# Design review: an antibody Fv against a Paenibacillus HPr domain-containing protein

Target sequence, possibly a single domain of the protein: MLKKEQIIHFNQGLHLRPSNMIAYEARKFESDIRLSCNGKVADCKSALSLLQLGAQNGSTIGITVKGEDEAEAMNAILRILT

Starting Fv: VH: QVQLTESGPGLVAPSQSLSITCTVSGFSQATYTDHWVRQPPGKGLEWLVVILQNGSASYNSALKSRLSISKDNSKSQVFLKMNSLQTDDTAMYYCARDYDDVYWGQGTTLTVSS VL: DIELTQSPATLSVTPGDSVSLSCRASQSILDIVHWYQQKSHESPRLLIKYADLLESGIPSRFSGSGSGTDFTLSINSVETEDFGMYFCQQTRELPFTFGGGTKLEIK

A model of the two together, with the target as the first chain:
């Protein structure tokens, strides 16, 4: 299991467009990927789940990845969130 | 067992308003979204609106001027209102809850008839 | 709005046949398409999420494929309980939209 934090820089926050892009990338991996923000936890593979986080531009997102491809999945998610 | 139940007026005259309630039971998940979808008799599905847990909503733009959605989390209820009904608003109205799977109600029929 | 065009409109088959149902999007929706079954007088039932992810409790004779604009639902060896309507839905962009449906009927 890998855990990291990342500050996001989406001007409108995690609205539907970036949430769909993040979830699409996350679905390429078998690992369980969770994002956290504002005391909420979301399934990174679901854009509607990501919308529930209420994450704004400049928010700190917690990332938890667990699975056989967790290293590759973490790198991919960090790249999209940067 | 998750169960969604719609209740509404059944028959309404043109130009009046629709109010329908979705009641959810057997659900314990922390994150989800709620949707309303309608289906005219013998026709396809039309998505109407989504509401988040915090009450934020996004509407089908073609119907936005006539729709409103609200919810009462303490009663596990979601409410749909549609104004200025016309005969082509006659349809089955479904609520659905999405979290990992999508759970649908049985639907409630609305007939708009003069 | 993203339009989803399903074809054929009606597909008449004998139980045991294998079939493919098409859903074409008016612009790329990545993999963000979902397939529903709706039997007569029933609510829609989710079969497949995100083009190819089979939902829990759905028989393995159902499968999905495609990306971008062209998507396929396949049923290997149709059973009598499979007859009904099939809809695709996109959730890439608001408003979310459904295809017009394919009716799978007994020959």
């Amino acid at each position: 299991m890998l855990k990291k934090e990342q500050i996001i820089h989406f001007n409108q926050g995690l609205h539907l467009r970036p949430s769909n892009m993040i979830a699409y990338e996350a679905r390429k991996f078998e690992s369980d990927i969770r994002l956290s923000c504002n005391g909420k936890v979301a399934d990174c593979k679901s854009a509607l789940s990501l919308l529930q986080l209420g994450a704004q531009n400049g928010s700190t997102i917690g990332i938890t990845v667990k699975g056989e491809d967790e290293a590759e999945a973490m790198n991919a998610i960090l790249r999209i969130l940067t | 067992q998750v169960q969604l139940t719609e209740s509404g007026p059944g028959l309404v005259a043109p130009s009046q308003s629709l109010s329908i309630t979705c009641t959810v039971s057997g659900f314990s998940q922390a994150t989800y979204t709620d949707h309303w979808v309608r289906q005219p008799p013998g026709k396809g599905l039309e998505w109407l609106v989504v509401i988040l847990q915090n009450g934020s909503a996004s509407y089908n733009s073609a119907l936005k001027s006539r729709l409103s959605i609200s919810k009462d989390n303490s009663k596990s209820q979601v409410f749909l209102k549609m104004n200025s009904l016309q005969t082509d608003d006659t349809a089955m109205y479904y609520c659905a809850r999405d979290y990992d799977d999508v759970y649908w109600g049985q639907g409630t029929t609305l007939t708009v008839s003069s | 709005d993203i339009e989803l065009t399903q074809s054929p409109a009606t597909l008449s088959v004998t139980p045991g046949d294998s079939v493919s149902l098409s859903c074409r999007a008016s612009q790329s929706i990545l993999d963000i398409v979902h397939w529903y079954q709706q039997k007569s007088h029933e609510s829609p039932r989710l079969l497949i999420k995100y083009a190819d992810l089979l939902e829990s409790g759905i028989p393995s004779r159902f499968s999905g494929s495609g990306s971008g604009t062209d998507f396929t639902l396949s049923i290997n060896s149709v059973e009598t309980e499979d007859f009904g309507m099939y809809f695709c839905q996109q959730t890439r962009e608001l408003p979310f939209t459904f295809g017009g449906g394919t009716k799978l009927e007994i020959k």

The site on this HPr domain-containing protein is mostly helical. One stretch presents Leu16, Arg17, Asn20, Met21, Tyr24 and Arg27, and faces the light chain. Another presents Leu48, Leu51 and Gln52, and mainly faces the heavy chain. Target Lys40, on a strand, and Lys45, in a loop, complete the site.

Antibody residues are labelled heavy or light and numbered sequentially along each chain. All structures and changes in binding described here are computed, and none has been checked by experiment. The starting Fv is the first baseline, and each design is built on and compared with the baseline of the moment.

## 1. Heavy Ser58Tyr

The predicted interface with heavy Ser58Tyr is likely better than the baseline's. Serine at this CDR-H2 position makes no lasting contact, whereas tyrosine reaches target Leu51 and offers it a broad ring face.

Elsewhere, heavy Thr33 settles against target Leu48, heavy Asn54 gains a hydrogen bond to the backbone of target Gln52, and heavy Asp100 no longer sits near the like charge of target Asp43. These shifts may contribute too. The design becomes the baseline.

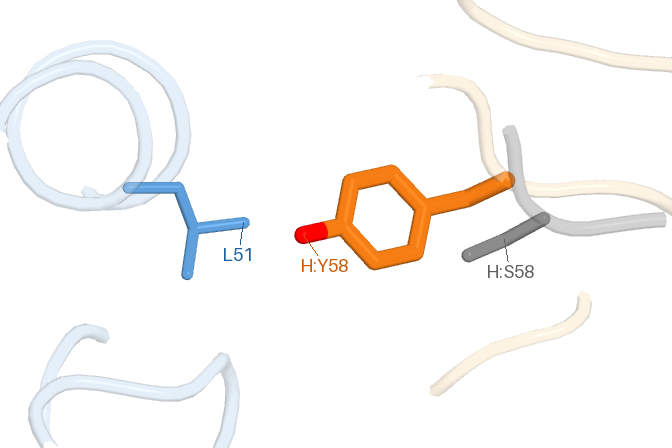
Heavy Ser58Tyr beside target Leu51, with the old side chain in gray, the new one in orange and the target in blue. In every panel, a dashed line is a polar contact in that particular model; only those that persist from model to model count as bonds in the text.

## 2. Heavy Tyr58Ala

With heavy Tyr58Ala, modelled association is disfavored relative to the baseline. Alanine falls short of target Leu51, and the hydrogen bond from heavy Asn54 disappears. Since both serine and alanine trail tyrosine, reach appears to matter here. Heavy Tyr58 stays.

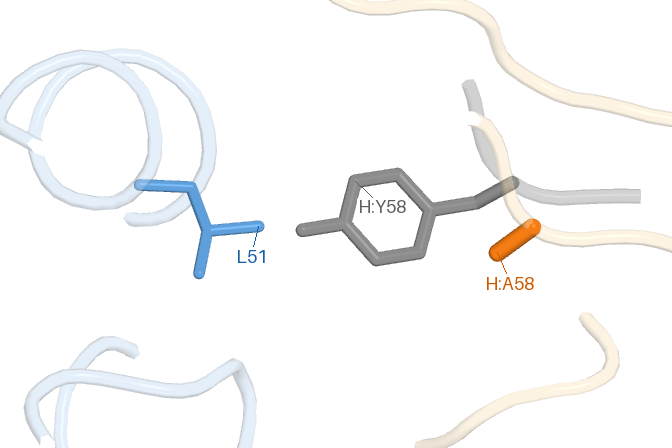
Heavy Tyr58Ala beside target Leu51.

## 3. Heavy Asn54Trp

Making heavy Asn54Trp leaves predicted binding about where it is. This CDR-H2 residue trades its hydrogen bond to the backbone of target Gln52 for packing against target Lys40 and Gln52. The two interactions may offset each other, or neither may be worth much. The baseline keeps asparagine.

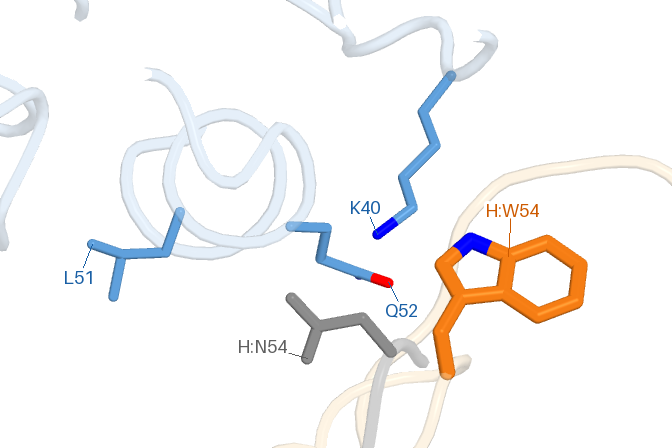
Heavy Asn54Trp with target Lys40, Leu51 and Gln52.

## 4. Light Phe96Leu

The computed interface for light Phe96Leu is likely far worse than the baseline's. The phenylalanine in CDR-L3 rests against target Leu48, while leucine, though still hydrophobic, holds no steady contact.

Heavy Gln53 and Asn54 also lose their hydrogen bonds to target Gln52, and heavy Tyr58 leaves target Leu51. The ring may therefore help seat the heavy chain as well as its own loop. It is retained.

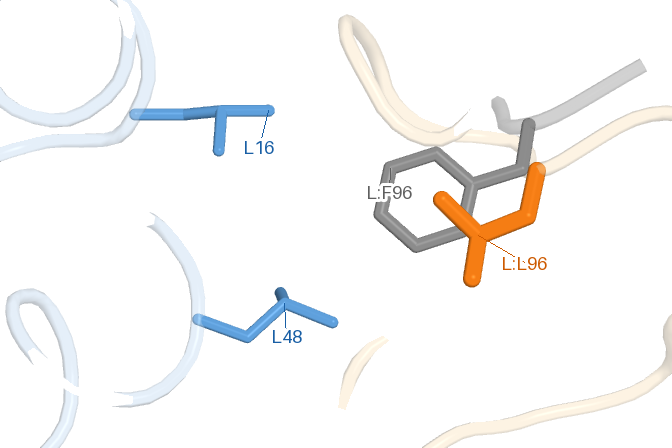
Light Phe96Leu with target Leu16 and Leu48.

## 5. Light Ile32Glu

For the Fv carrying light Ile32Glu, association is predicted to be strongly disfavored. Isoleucine in CDR-L1 lies against target Asn20. Glutamate gives that up for a salt bridge with target Arg27, and heavy Asn54 loses its hydrogen bond. The new ion pair probably cannot repay the lost packing and the cost of stripping water from a carboxylate. The baseline stands.

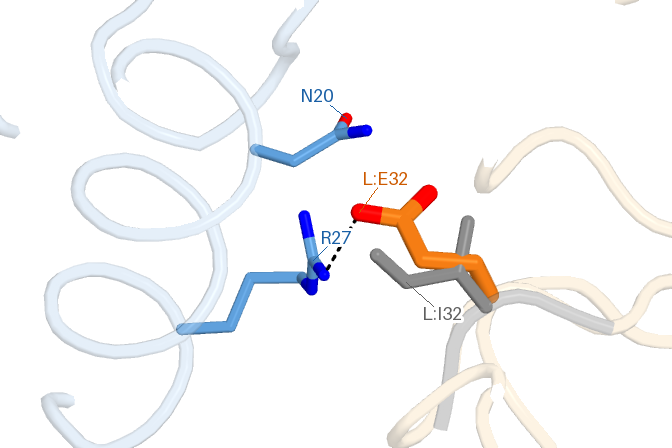
Light Ile32Glu with target Asn20 and Arg27.

## 6. Light Asp31Glu

If light Asp31Glu is introduced, expected binding drops sharply. The CDR-L1 aspartate packs against target Tyr24 and forms a salt bridge with target Arg27. With glutamate, the complex cannot be placed reliably, so there are no new contacts to explain the loss. Because the charge is unchanged, the extra methylene is the likely problem. Aspartate stays.

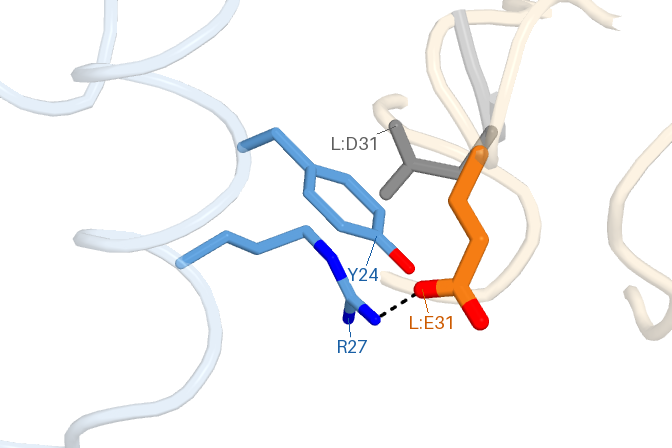
Light Asp31Glu with target Tyr24 and Arg27.

## 7. Light Phe96Ala

Light Phe96Ala gives a modelled interface that is likely much poorer than the baseline's. The ring that covers target Leu48 is cut back to a methyl group, and no dependable binding arrangement emerges. Together with the leucine result, this suggests a space that smaller side chains cannot fill. The substitution is dropped.

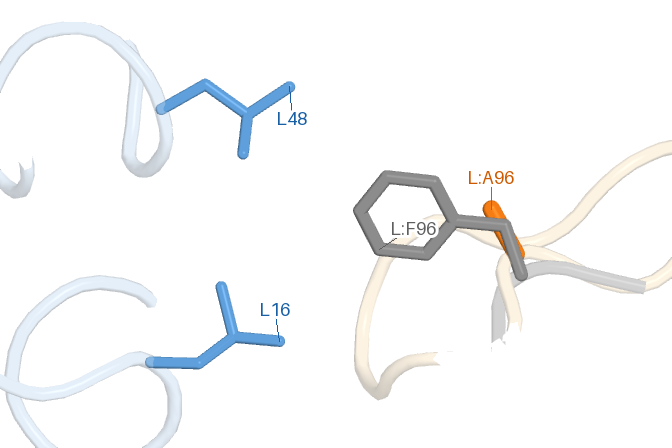
Light Phe96Ala with target Leu16 and Leu48.

## 8. Light Leu94Phe

With light Leu94Phe, predicted association is favored over the baseline. Leucine at this CDR-L3 position touches only target Leu16. Phenylalanine keeps that contact and adds target Leu51, plausibly helping by spanning the two helical stretches with one nonpolar surface.

New packing also appears between heavy Leu52 and target Leu48, heavy Asn54 and target Gln52, and light Leu30 and target Met21. The backbone hydrogen bond from heavy Gln53 to target Gln52 is lost. The new baseline carries heavy Tyr58 and light Phe94.

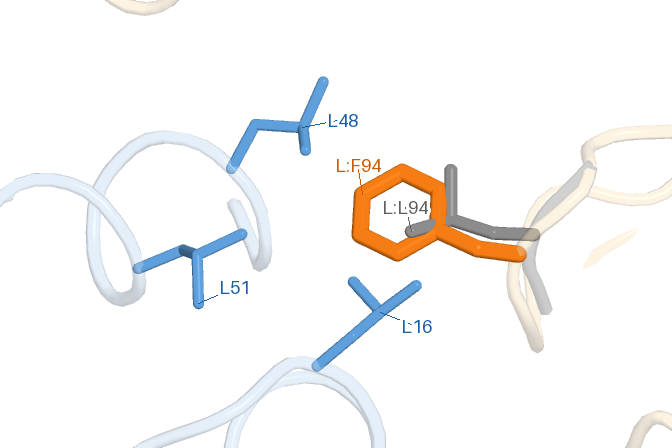
Light Leu94Phe with target Leu16, Leu48 and Leu51.

## 9. Light Arg92Phe

Making light Arg92Phe raises predicted binding. The CDR-L3 arginine packs against target Asn20 and hydrogen-bonds to it through the backbone, but it also puts a positive charge near target Arg17. Phenylalanine preserves both interactions with the asparagine and lies against target Arg17.

Aromatic rings are good partners for arginine, so relief of repulsion and added packing could both contribute. Light Phe92 joins the baseline.

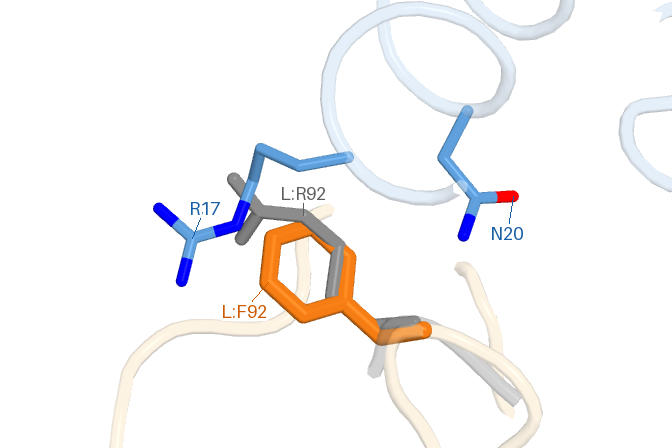
Light Arg92Phe with target Arg17 and Asn20.

## 10. Heavy Asn54Gly

The computed interface with heavy Asn54Gly is likely about equal to the baseline's. By now the asparagine touches target Lys40 and Gln52 and hydrogen-bonds to the latter's backbone. Glycine loses all of this, while heavy Leu52 leaves target Leu48 and light Leu30 leaves target Met21.

The contacts do not explain the even result, although the similar outcome with tryptophan points to a tolerant position. The baseline is unchanged.

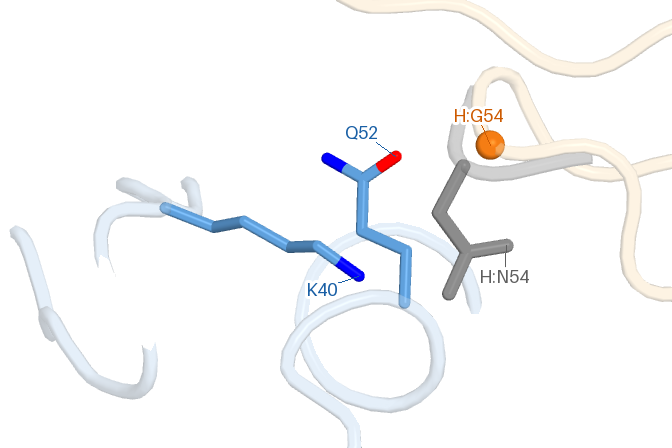
Heavy Asn54Gly with target Lys40 and Gln52.

## 11. Heavy Leu52Arg

For the design carrying heavy Leu52Arg, modelled association is heavily disfavored. The CDR-H2 leucine nestles against target Leu48, Leu51 and Gln52, and arginine keeps only the glutamine. Heavy Asn54 also loses its hold on target Gln52, as does heavy Tyr58 on target Leu51. A long, charged side chain probably suits this nonpolar patch poorly and unsettles the loop. Leucine stays.

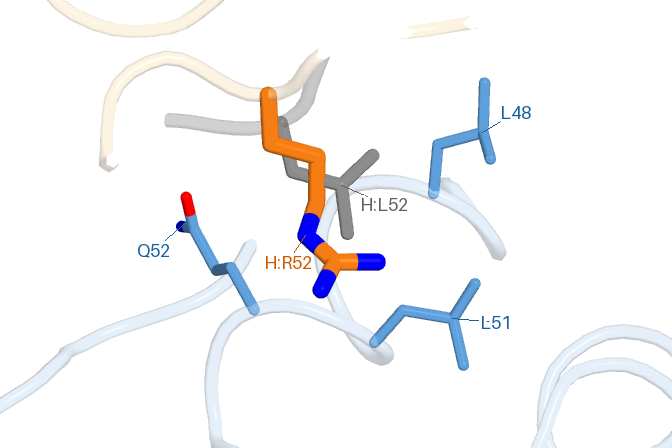
Heavy Leu52Arg with target Leu48, Leu51 and Gln52.

## 12. Heavy Val50Asp

Introducing heavy Val50Asp sends predicted binding steeply down. The CDR-H2 valine only grazes target Leu48, yet the aspartate design has no trustworthy placement on the target. So small a contact does not account for the loss. One possibility is that a charge is buried beside nonpolar surface without a partner. Valine is kept.

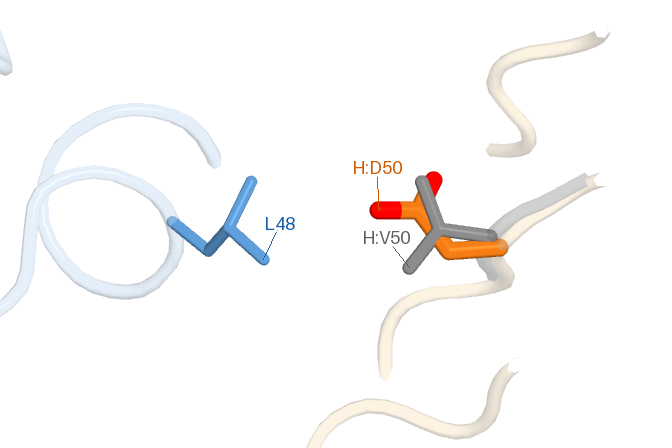
Heavy Val50Asp, laid onto the earlier design's pose, with target Leu48.

## 13. Light Phe92Gln

The predicted interface for light Phe92Gln is likely worse than the baseline's. Glutamine maintains the backbone hydrogen bond to target Asn20 but loses the ring's packing against target Arg17 and Asn20. Both side chains are neutral, which suggests that phenylalanine offers more than the removal of a positive charge. It remains in place.

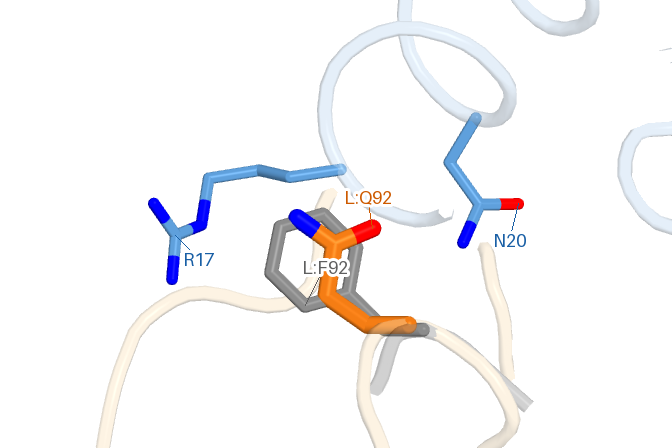
Light Phe92Gln with target Arg17 and Asn20.

## 14. Heavy Leu52Met

With heavy Leu52Met, computed association is less favorable than in the baseline. Methionine still meets target Leu51 and Gln52 but misses target Leu48. Heavy Gln53 regains its backbone hydrogen bond to target Gln52, while heavy Asn54 stops packing there. Like arginine, methionine lacks leucine's compact branched shape, which seems to matter in addition to hydrophobicity. The baseline holds.

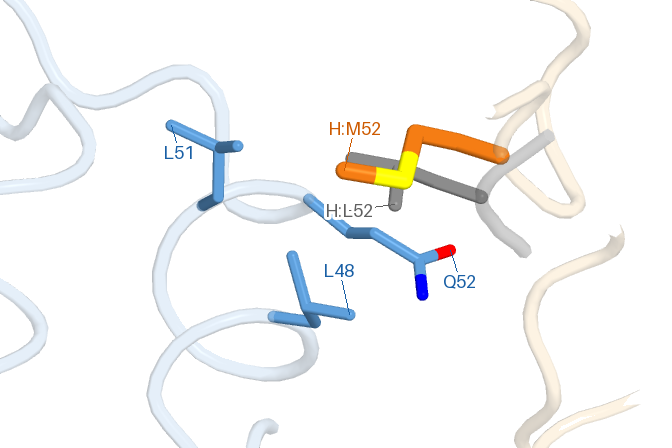
Heavy Leu52Met with target Leu48, Leu51 and Gln52.

## 15. Heavy Thr33Leu

Making heavy Thr33Leu lowers expected binding. Both side chains reach target Leu48 from CDR-H1, but with leucine present, heavy Leu52 loses its own contact with that residue. The larger group may crowd out a neighbor while gaining no new partner. Threonine stays.

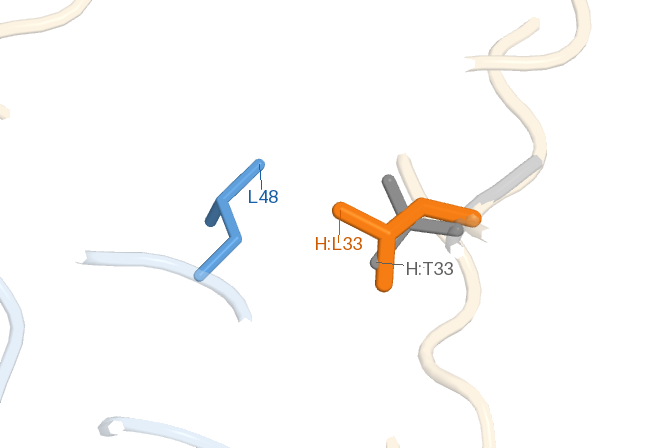
Heavy Thr33Leu beside target Leu48.

## 16. Light Tyr50Pro

The modelled interface with light Tyr50Pro is likely poorer than the baseline's. The CDR-L2 tyrosine lies against target Arg27, which proline hardly reaches. Losing a ring beside the arginine is the simplest explanation, though proline could also constrain the loop. The substitution is not carried forward.

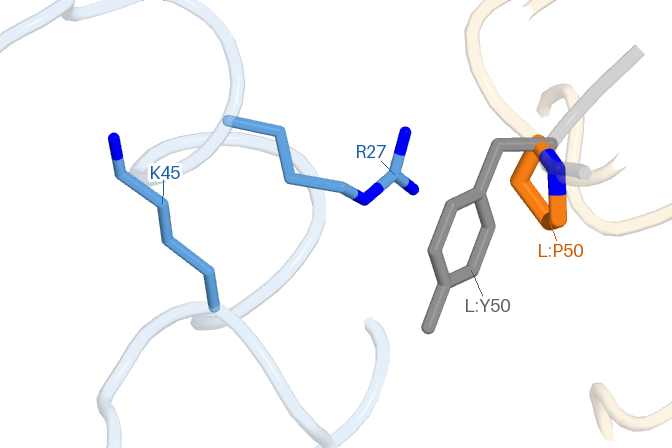
Light Tyr50Pro with target Arg27 and Lys45.

## 17. Light Ile32Val

For the Fv carrying light Ile32Val, predicted association is on par with the baseline. Valine is one carbon smaller but still sits against target Asn20. Set beside the glutamate result, this suggests that a branched nonpolar group suffices and its exact size matters less. The baseline keeps isoleucine.

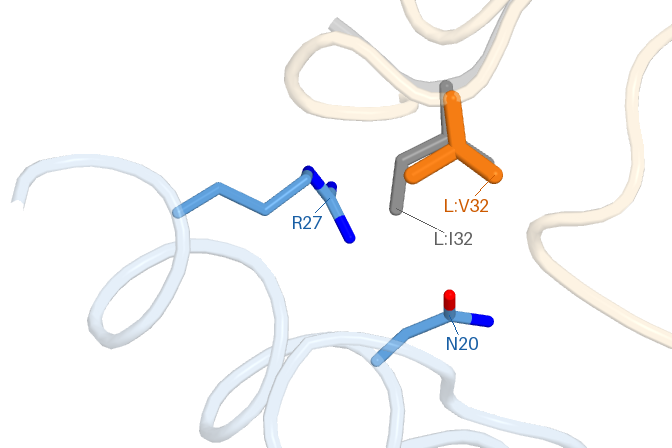
Light Ile32Val with target Asn20 and Arg27.

## 18. Light Phe96Glu

If light Phe96Glu is made, predicted binding falls a long way. In this baseline the ring contacts both target Leu16 and Leu48, whereas glutamate merely brushes the latter. As with leucine and alanine, lost ring packing is the probable cause, perhaps compounded by a charge among nonpolar residues. Phenylalanine stays.

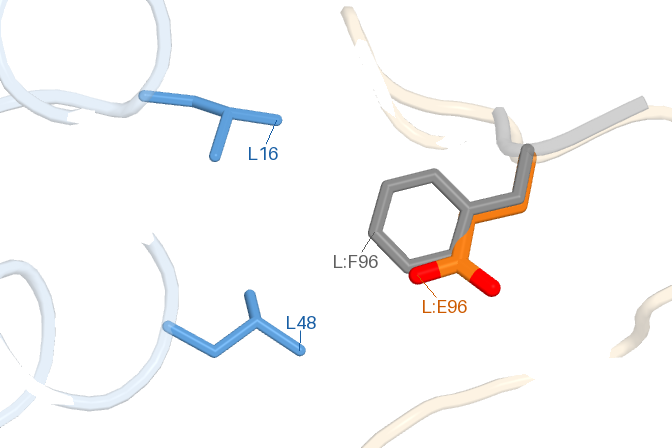
Light Phe96Glu with target Leu16 and Leu48.

## The resulting Fv

The best design is design 9, which combines heavy Ser58Tyr with light Arg92Phe/Leu94Phe. It is predicted to bind far better than the starting Fv, and its interface is modelled with confidence.

Its sequence: VH: QVQLTESGPGLVAPSQSLSITCTVSGFSQATYTDHWVRQPPGKGLEWLVVILQNGSAYYNSALKSRLSISKDNSKSQVFLKMNSLQTDDTAMYYCARDYDDVYWGQGTTLTVSS VL: DIELTQSPATLSVTPGDSVSLSCRASQSILDIVHWYQQKSHESPRLLIKYADLLESGIPSRFSGSGSGTDFTLSINSVETEDFGMYFCQQTFEFPFTFGGGTKLEIK

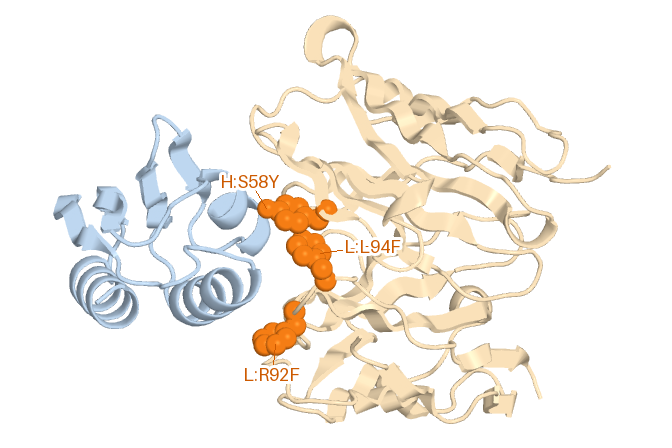
The whole final complex, with the target in pale blue, the Fv in pale orange and the side chains that differ from the start as orange spheres.

## What this target wants from a binder

The predictions favor well-fitted nonpolar cover for target Leu16, Leu48 and Leu51. Aromatic rings supply it at light Phe94, light Phe96 and heavy Tyr58, alongside the branched heavy Leu52. Every replacement tried for light Phe96 carries a large predicted cost, and at heavy position 33 threonine is preferred to the bulkier leucine.

Around the target's arginines, the predictions favor rings again: light Phe92 against target Arg17 and light Tyr50 against target Arg27. The salt bridge to target Arg27 is best left to the short light Asp31. Light Glu93 pairs with target Arg17 in the final model, and the backbone of light Thr91 hydrogen-bonds to target Asn20, but neither position is tested. There is some latitude at heavy position 54, which accepts tryptophan or glycine, and at light position 32, which accepts valine, all without predicted gain.

The predictions argue against aspartate at heavy position 50, arginine at heavy position 52 or light position 92, and glutamate at light positions 31, 32 and 96. Even though the site carries positive charges, they favor keeping close packing over trading it for a new salt bridge.